Interviewer: How does a small binder settle onto a mostly helical surface where greasy and aromatic side chains are interspersed with arginines? That is the problem at this site on soluble epoxide hydrolase, and the binder has 67 residues to work with.

The target sequence is: MTKVEFIKIETNGVRIHMAVSGPTKGPLIILLHGFPEFWYGFRKQIEPLVKAGYRVVVPDQRGYNFSEKPEKIENYTLDQLARDVIGIIQFFKREKACIIGHDWGGLVAWHLASYHGQYVDKLIVINSPHPLVMMKCYVPIQWVRSLYILFFQMPNVPEQLLKARKYALLANVLKRTSKEGTFSHDELENYKESWSNSRAISSMINWYRALRKDLRLISESPKVQVPVQILWGQKDVFLAKGLAKRSLQYCTDGSLVLISATHWVQHEQPLIVNQLILEFLKS

The starting minibinder is: LLEGLDLPERFPANLWADDVREHYRQNGPDKSAMDAGFDRLLAEAGDDPFLRAAIHFMRRYMERLTA

This is the structural model for those sequences.
């Protein structure tokens, strides 16, 4: 079995807990989870990447699990989140890393590749639109799917509902938005444990609140210059597949693969996702 | 705005509706906090017609869940 080590580092002024595996000198891959997961959301990706010779790092991003949780909304802008990743690349003594992001981790990865592309070798995004595509909501059905994001802008009420009944709402969202059997009871208990950390729920919601305050993402963004693969579970109830096609316009060298899956693509179709990732990384 | 749309079975707001109803059945609705929250969102939206429409739709949706 592939050995996974856990470390904490200081990066960009915050302490970040992370899962680390693979050859110390291997090419660096950083996998960025989304809401409401943590490093565990990529558990099915670690071993195949390690066996292919990569140094694999999966941080609990700021506000999640055992990582530091700054209190102010301003601490959760895309640029702050991306600078955490830059510090991780530097800690592992690399000039560049391959970046794989899902959901919110994909928004961070898009931003990193767009504004800090010198640190990115290749970009893979899984069910995550370019931030300007997301913020402008040009796809009509996407407005309906994004109403929960508007709810998260309310103070205190979202936190109360997400914490209630032993995090039943969040657990049910994972269970009911995925293919039946994707998340076991024991796996959901691991997620509930991560959510129970002090200030975890409010910090995770603060990512959504900070997005509205990030004025640099409203009007324009440089094209990503490095190769980009967009992987998209086409039955995603949160993010319509039309956002994937629109996100290609921000890529100099981009490709899109639609997968028969929900938002939880790397959980539901790990073999297909892992094969596509490995083929893209070697190309 | 969104009335008459054929919403997917797993539409995110609908997926948590039972949990929201159960929370407020057990604890009573906090109408004052919700009203204050929506009023704040509308104030922050300014004159953006799409954002205002989305906030009004969300308010009606939440009111139906807590009725």

Designer: Every structure and binding outcome here is computed, not measured. The starting design has no reliably predicted position on the target. Each variant is compared with the reference, meaning the best design so far, and edits always refer to binder residues.

Interviewer: What happens with Leu7Phe + Met58Leu?

Designer: It scores level with the reference, so neither edit is kept. The model does place this variant, with Phe7 in the binder's first helix against target Val144, and Leu58 in its third helix against target Leu150 and Phe151. These nonpolar pairings look reasonable but bring no predicted advantage.

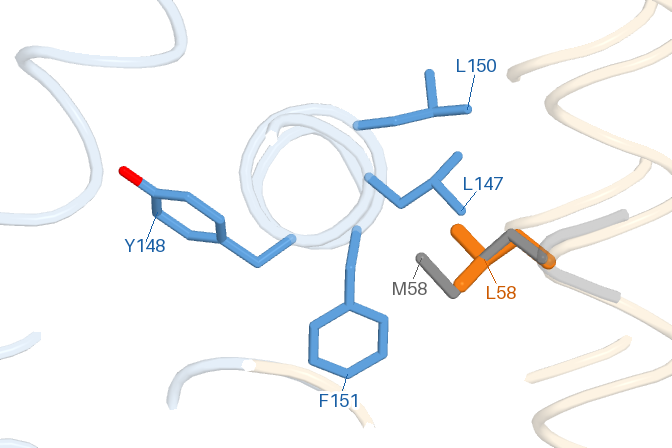
Met58Leu beside target Leu147, Tyr148, Leu150 and Phe151, with the old side chain gray, the new one orange and target residues blue. Dashes in these pictures mark polar contacts in a single prediction; the discussion ignores those that don't recur across predictions.

Interviewer: And Ala54Val, in the third helix?

Designer: That is a predicted loss. Valine adds branched, nonpolar bulk, but the binder's placement is uncertain before and after, so contacts cannot explain the result.

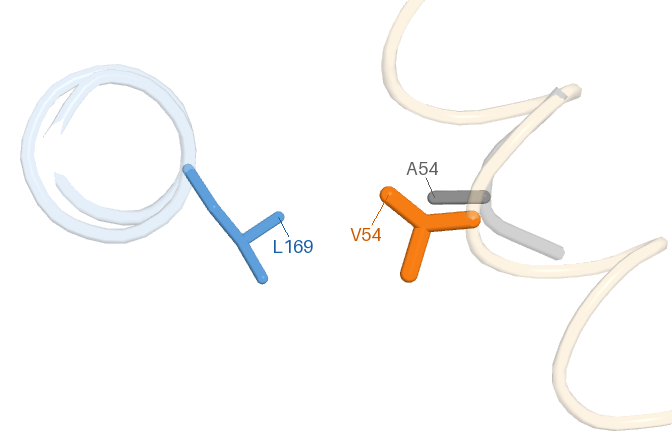
Ala54Val near target Leu169, with the old binder overlaid on the new pose.

Interviewer: What about Arg10Glu + Phe11Leu, in the first helix?

Designer: The pair scores below the reference. One edit reverses a charge and the other exchanges a ring for a smaller aliphatic group. Neither design docks convincingly, and the two effects cannot be separated.

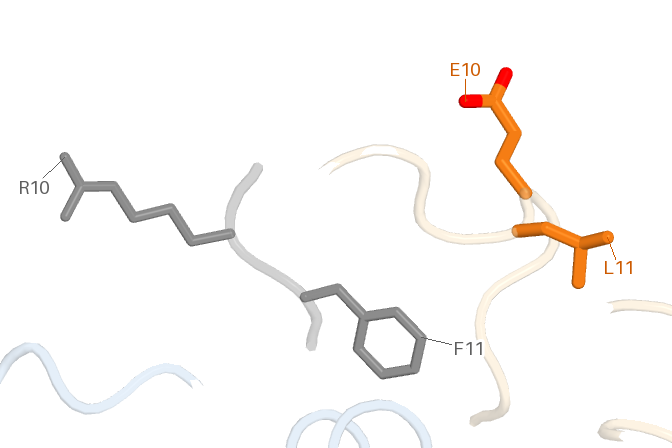
Phe11Leu and Arg10Glu, with the old binder overlaid on the new pose and no target residue near enough to draw.

Interviewer: How does Pro12Leu + His23Tyr + Ala54Thr fare?

Designer: It gives a predicted gain and becomes the reference, with all three edits carried forward. The binder now has a defined position. In its first helix, Leu12 rests against target Arg145, Val237 and Phe238, while Tyr23 hydrogen-bonds to target Gln160 and lies against Leu161 and Ala164. In the third helix, Thr54 hydrogen-bonds to target Trp143 and touches Leu150.

Replacing proline may steady the helix, and tyrosine and threonine both combine nonpolar surface with a hydroxyl. Any of these could contribute, but the edits arrive together, so none can take the credit.

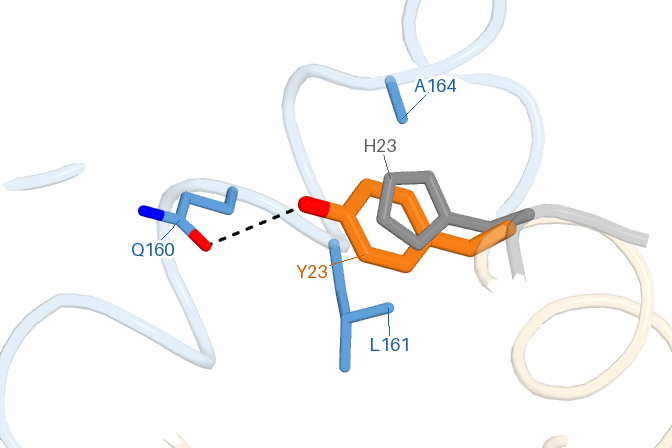
His23Tyr with target Gln160, Leu161 and Ala164.

Interviewer: From that reference, what does Phe38Leu + Phe50Asp do?

Designer: The result is a predicted loss. In the reference, Phe38 in the binder's second helix sits on target Met154, and Phe50 in the third sits on target Trp143. With both rings gone, the model cannot place the binder reliably. Lost packing is a plausible cause, though this variant cannot tell us at which position.

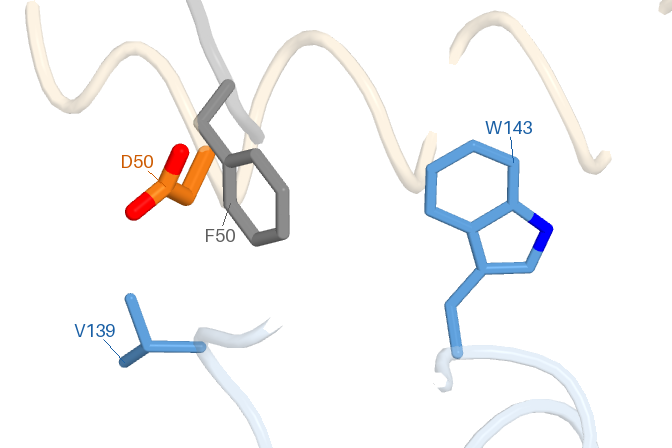
Phe50Asp with target Val139 and Trp143.

Interviewer: What comes of Asp18Glu, which lengthens an acid in the first helix?

Designer: It scores below the reference. Asp18 has no consistent partner on the target, whereas Glu18 reaches target Arg176 and forms a salt bridge. That contact does not explain the loss. In general, an exposed ion pair competes with water and restricts flexible side chains, so forming one need not pay off.

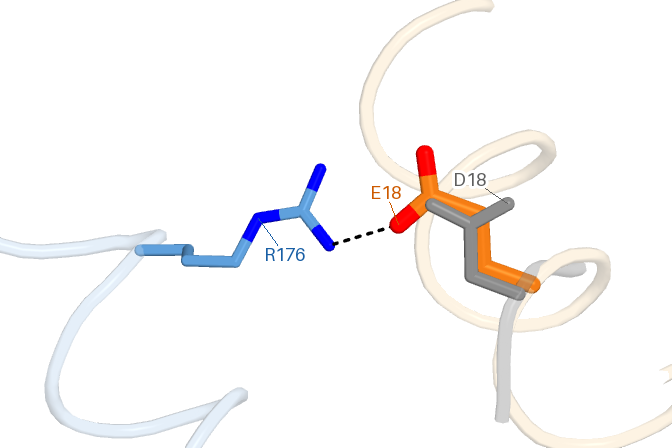
Asp18Glu with target Arg176.

Interviewer: And Glu9Leu?

Designer: A large predicted loss follows. Glu9, in the first helix, lies along target Ile141, Val144 and Arg145 and makes a salt bridge with that arginine. Leucine offers nonpolar surface but no charge, and the binder's position becomes uncertain. I infer that an acid near Arg145 helps to orient this reference.

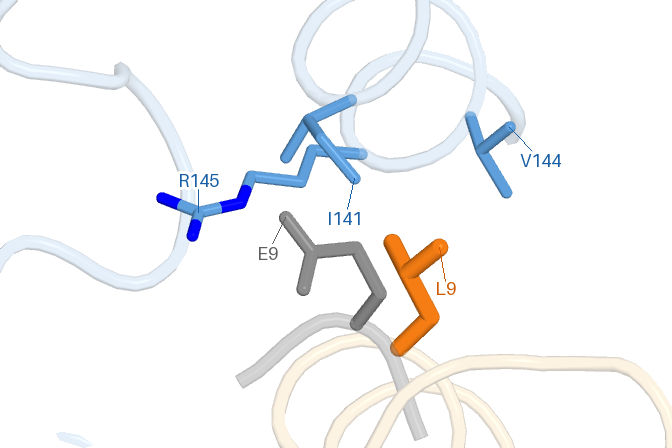
Glu9Leu with target Ile141, Val144 and Arg145.

Interviewer: Where does Phe38Val + Met58Trp land?

Designer: Far below the reference. Binder Phe38 had covered target Met154, and binder Met58 had fitted against target Leu150 and Phe151, but the variant has no dependable placement. Valine may be too short, or tryptophan too bulky for a space occupied by flexible methionine, or both.

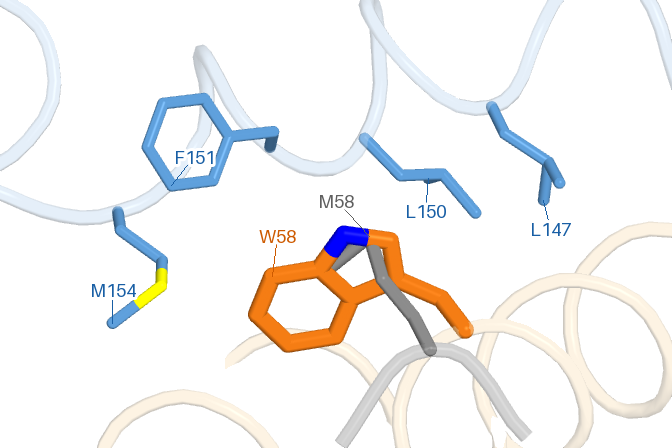
Met58Trp with target Leu147, Leu150, Phe151 and Met154.

Interviewer: What about Phe11Leu + Phe38Leu?

Designer: This pair brings a large predicted loss. The reference sets Phe11 against target Arg176 and Phe38 against target Met154, and with leucine at both positions the docking is unresolved. Both edits keep nonpolar character while changing size and shape, and either could be responsible.

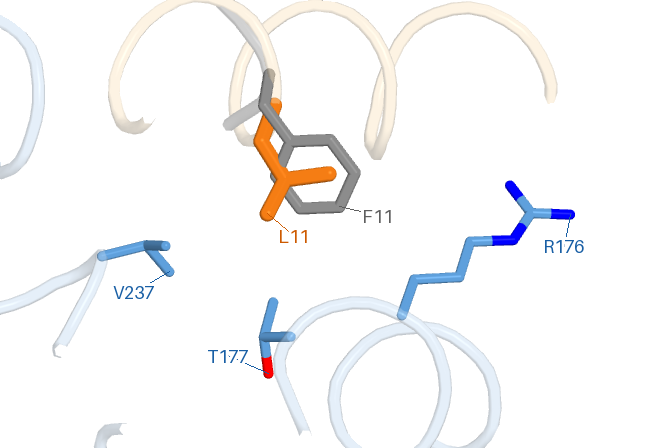
Phe11Leu with target Arg176, Thr177 and Val237.

Interviewer: How about Phe11Tyr + Asp19Leu + Phe38Met?

Designer: Together they score below the reference. Asp19, in the first helix, had a salt bridge to target Arg165, a hydrogen bond to Asn172 and contact with Leu169. This variant removes that acid, adds a hydroxyl to the ring beside target Arg176 and takes the ring away from target Met154. No trustworthy arrangement emerges. Every variant so far that replaces binder Phe38 loses, which is suggestive, but each carries other edits.

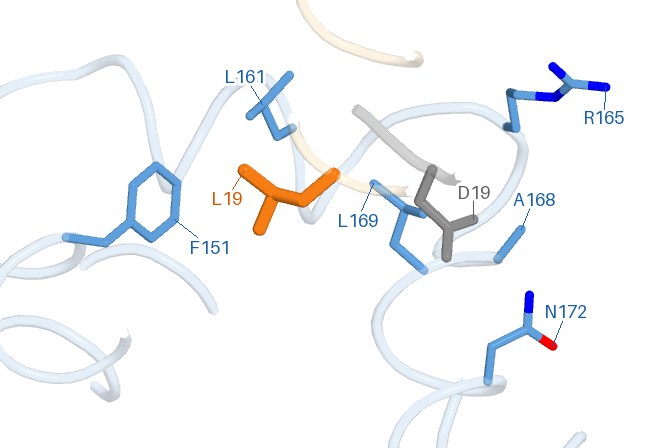
Asp19Leu with target Phe151, Leu161, Arg165, Ala168, Leu169 and Asn172.

Interviewer: What is the effect of Tyr24His?

Designer: It is a large predicted loss. Tyr24, in the first helix, only grazes target Val157, yet with histidine the model no longer settles on a position. So faint a contact hardly explains that. The tyrosine might support the binder's own fold, but that is conjecture.

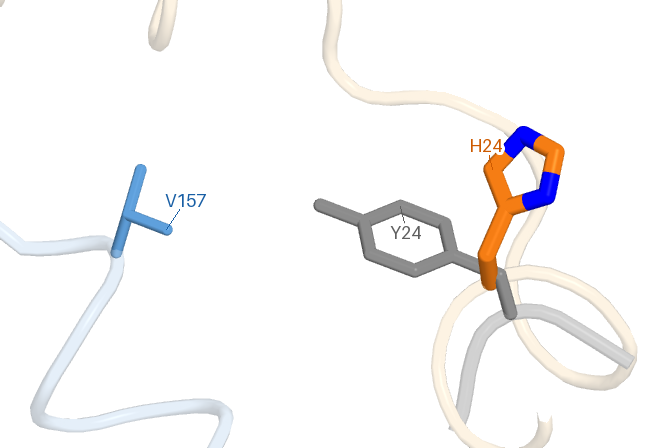
Tyr24His with target Val157.

Interviewer: And Asp19Leu + Leu51Ala?

Designer: This variant scores above the reference and replaces it, keeping both edits. Position 19 gives up its polar links to target Arg165 and Asn172, and the leucine nestles against target Phe151 and Leu161. In the third helix, Leu51 had only brushed target Leu150 and Arg212, and Ala51 has no steady partner.

The whole binder shifts as well. Its Trp16 leaves target Leu169 and gains Leu147, its Glu22 meets target Leu161 and Ala164, and its Glu9 loses target Arg145, salt bridge included. Better nonpolar burial may outweigh the lost polar contacts, although the two edits are not isolated. Asp19Leu also appears in the earlier losing trio, so its companions seem to matter.

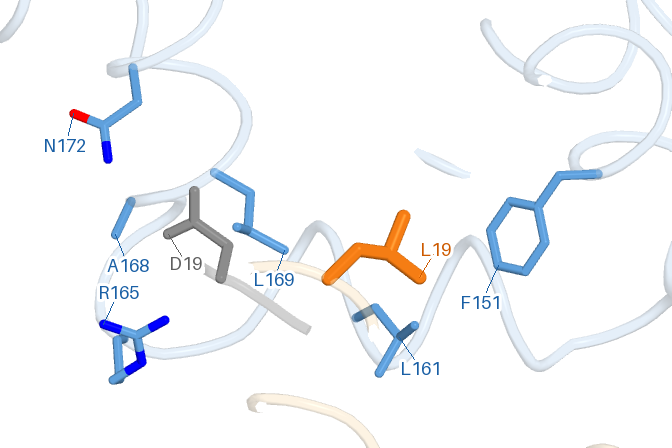
Asp19Leu with target Phe151, Leu161, Arg165, Ala168, Leu169 and Asn172.

Interviewer: What does Phe38Thr do on its own?

Designer: It scores far below the new reference. A small polar side chain replaces the ring on target Met154, and the binder's placement becomes unreliable. Here the loss belongs to position 38 alone. Aromatic rings pair well with methionine's polarizable sulfur, and a need for that broad face would also fit the losses in variants carrying leucine, valine or methionine there.

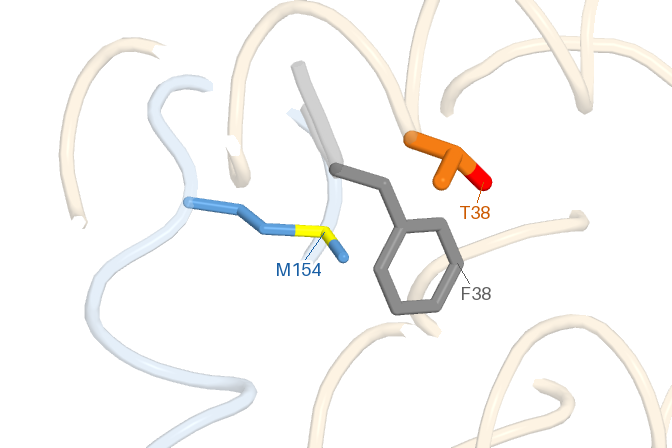
Phe38Thr beside target Met154, with the variant overlaid on the earlier design's pose.

Interviewer: And Phe11Leu on its own?

Designer: That yields a predicted gain, and it joins the reference. Phe11 touches target Arg176 and Thr177. Leu11 keeps both and adds target Val237, although binder Leu15 loses touch with target Val173. The branched side chain may fit this corner better in the shifted arrangement. The earlier losses involving Phe11Leu come with partner edits and different references, so they do not show that leucine itself is unsuitable.

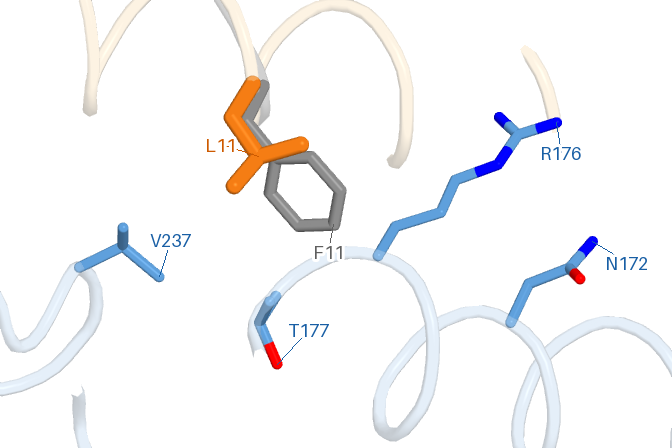
Phe11Leu with target Asn172, Arg176, Thr177 and Val237.

Interviewer: What happens with Phe50Asp alone?

Designer: It scores above the reference and is kept. Position 50 leaves target Trp143, and the aspartate lies against target Val139 and Pro140. Elsewhere, binder Leu5 meets target Trp143, binder Asp6 forms a salt bridge with target Arg145, and binder Glu9 touches target Val144. In exchange, binder Thr54 loses its hydrogen bond to Trp143, binder Trp16 leaves target Tyr148, and binder Phe57 leaves target Leu147.

An acid is no obvious match for valine and proline, so the benefit may come from this wider rearrangement. The earlier loss with Phe50Asp could reflect the accompanying Phe38Leu or the different reference.

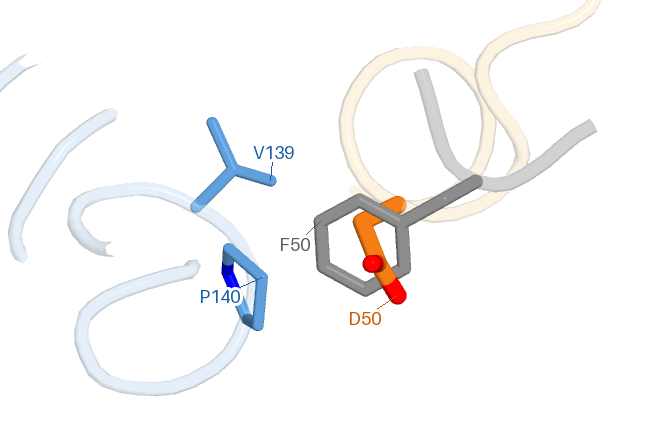
Phe50Asp with target Val139 and Pro140, with the old binder overlaid on the new pose.

Interviewer: Which design is best overall?

Designer: That one, which carries Phe11Leu + Pro12Leu + Asp19Leu + His23Tyr + Phe50Asp + Leu51Ala + Ala54Thr. It scores far above the start, and its interface is predicted with confidence.

Its sequence is: LLEGLDLPERLLANLWADLVREYYRQNGPDKSAMDAGFDRLLAEAGDDPDARATIHFMRRYMERLTA

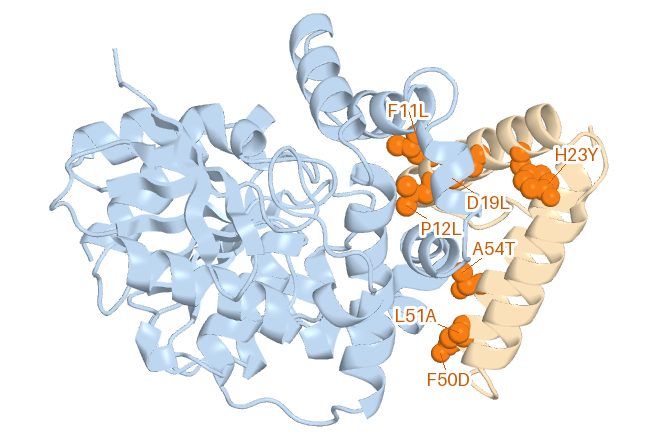
The whole final complex, with the target pale blue, the binder pale orange and side chains that differ from the start as orange spheres.

Interviewer: So what does this target want from a binder?

Designer: The predictions favor a broad nonpolar face. In the binder's first helix, that means leucines at 11 and 12 toward target Val237 and its neighbors, Trp16 on target Leu147 and Phe151, Leu19 on target Tyr148, Phe151 and Leu161, and Tyr23 on Leu161. The second helix supplies the Phe38 ring for target Met154. In the third, Thr54, Phe57 and Met58 cover the patch formed by target Trp143, Leu147, Leu150 and Phe151, with small side chains at 50 and 51. Acids complement this face, with binder Asp6 pairing with target Arg145 and binder Glu22 with target Arg165. Several of these positions are never varied alone, so their roles rest on modelled contacts.

The predictions argue against replacing binder Phe38, putting leucine at 9 or histidine at 24, and, less certainly, putting tryptophan at 58. They also discourage counting on an extra salt bridge, as with binder Glu18, or dismissing an edit because it loses in combination with others.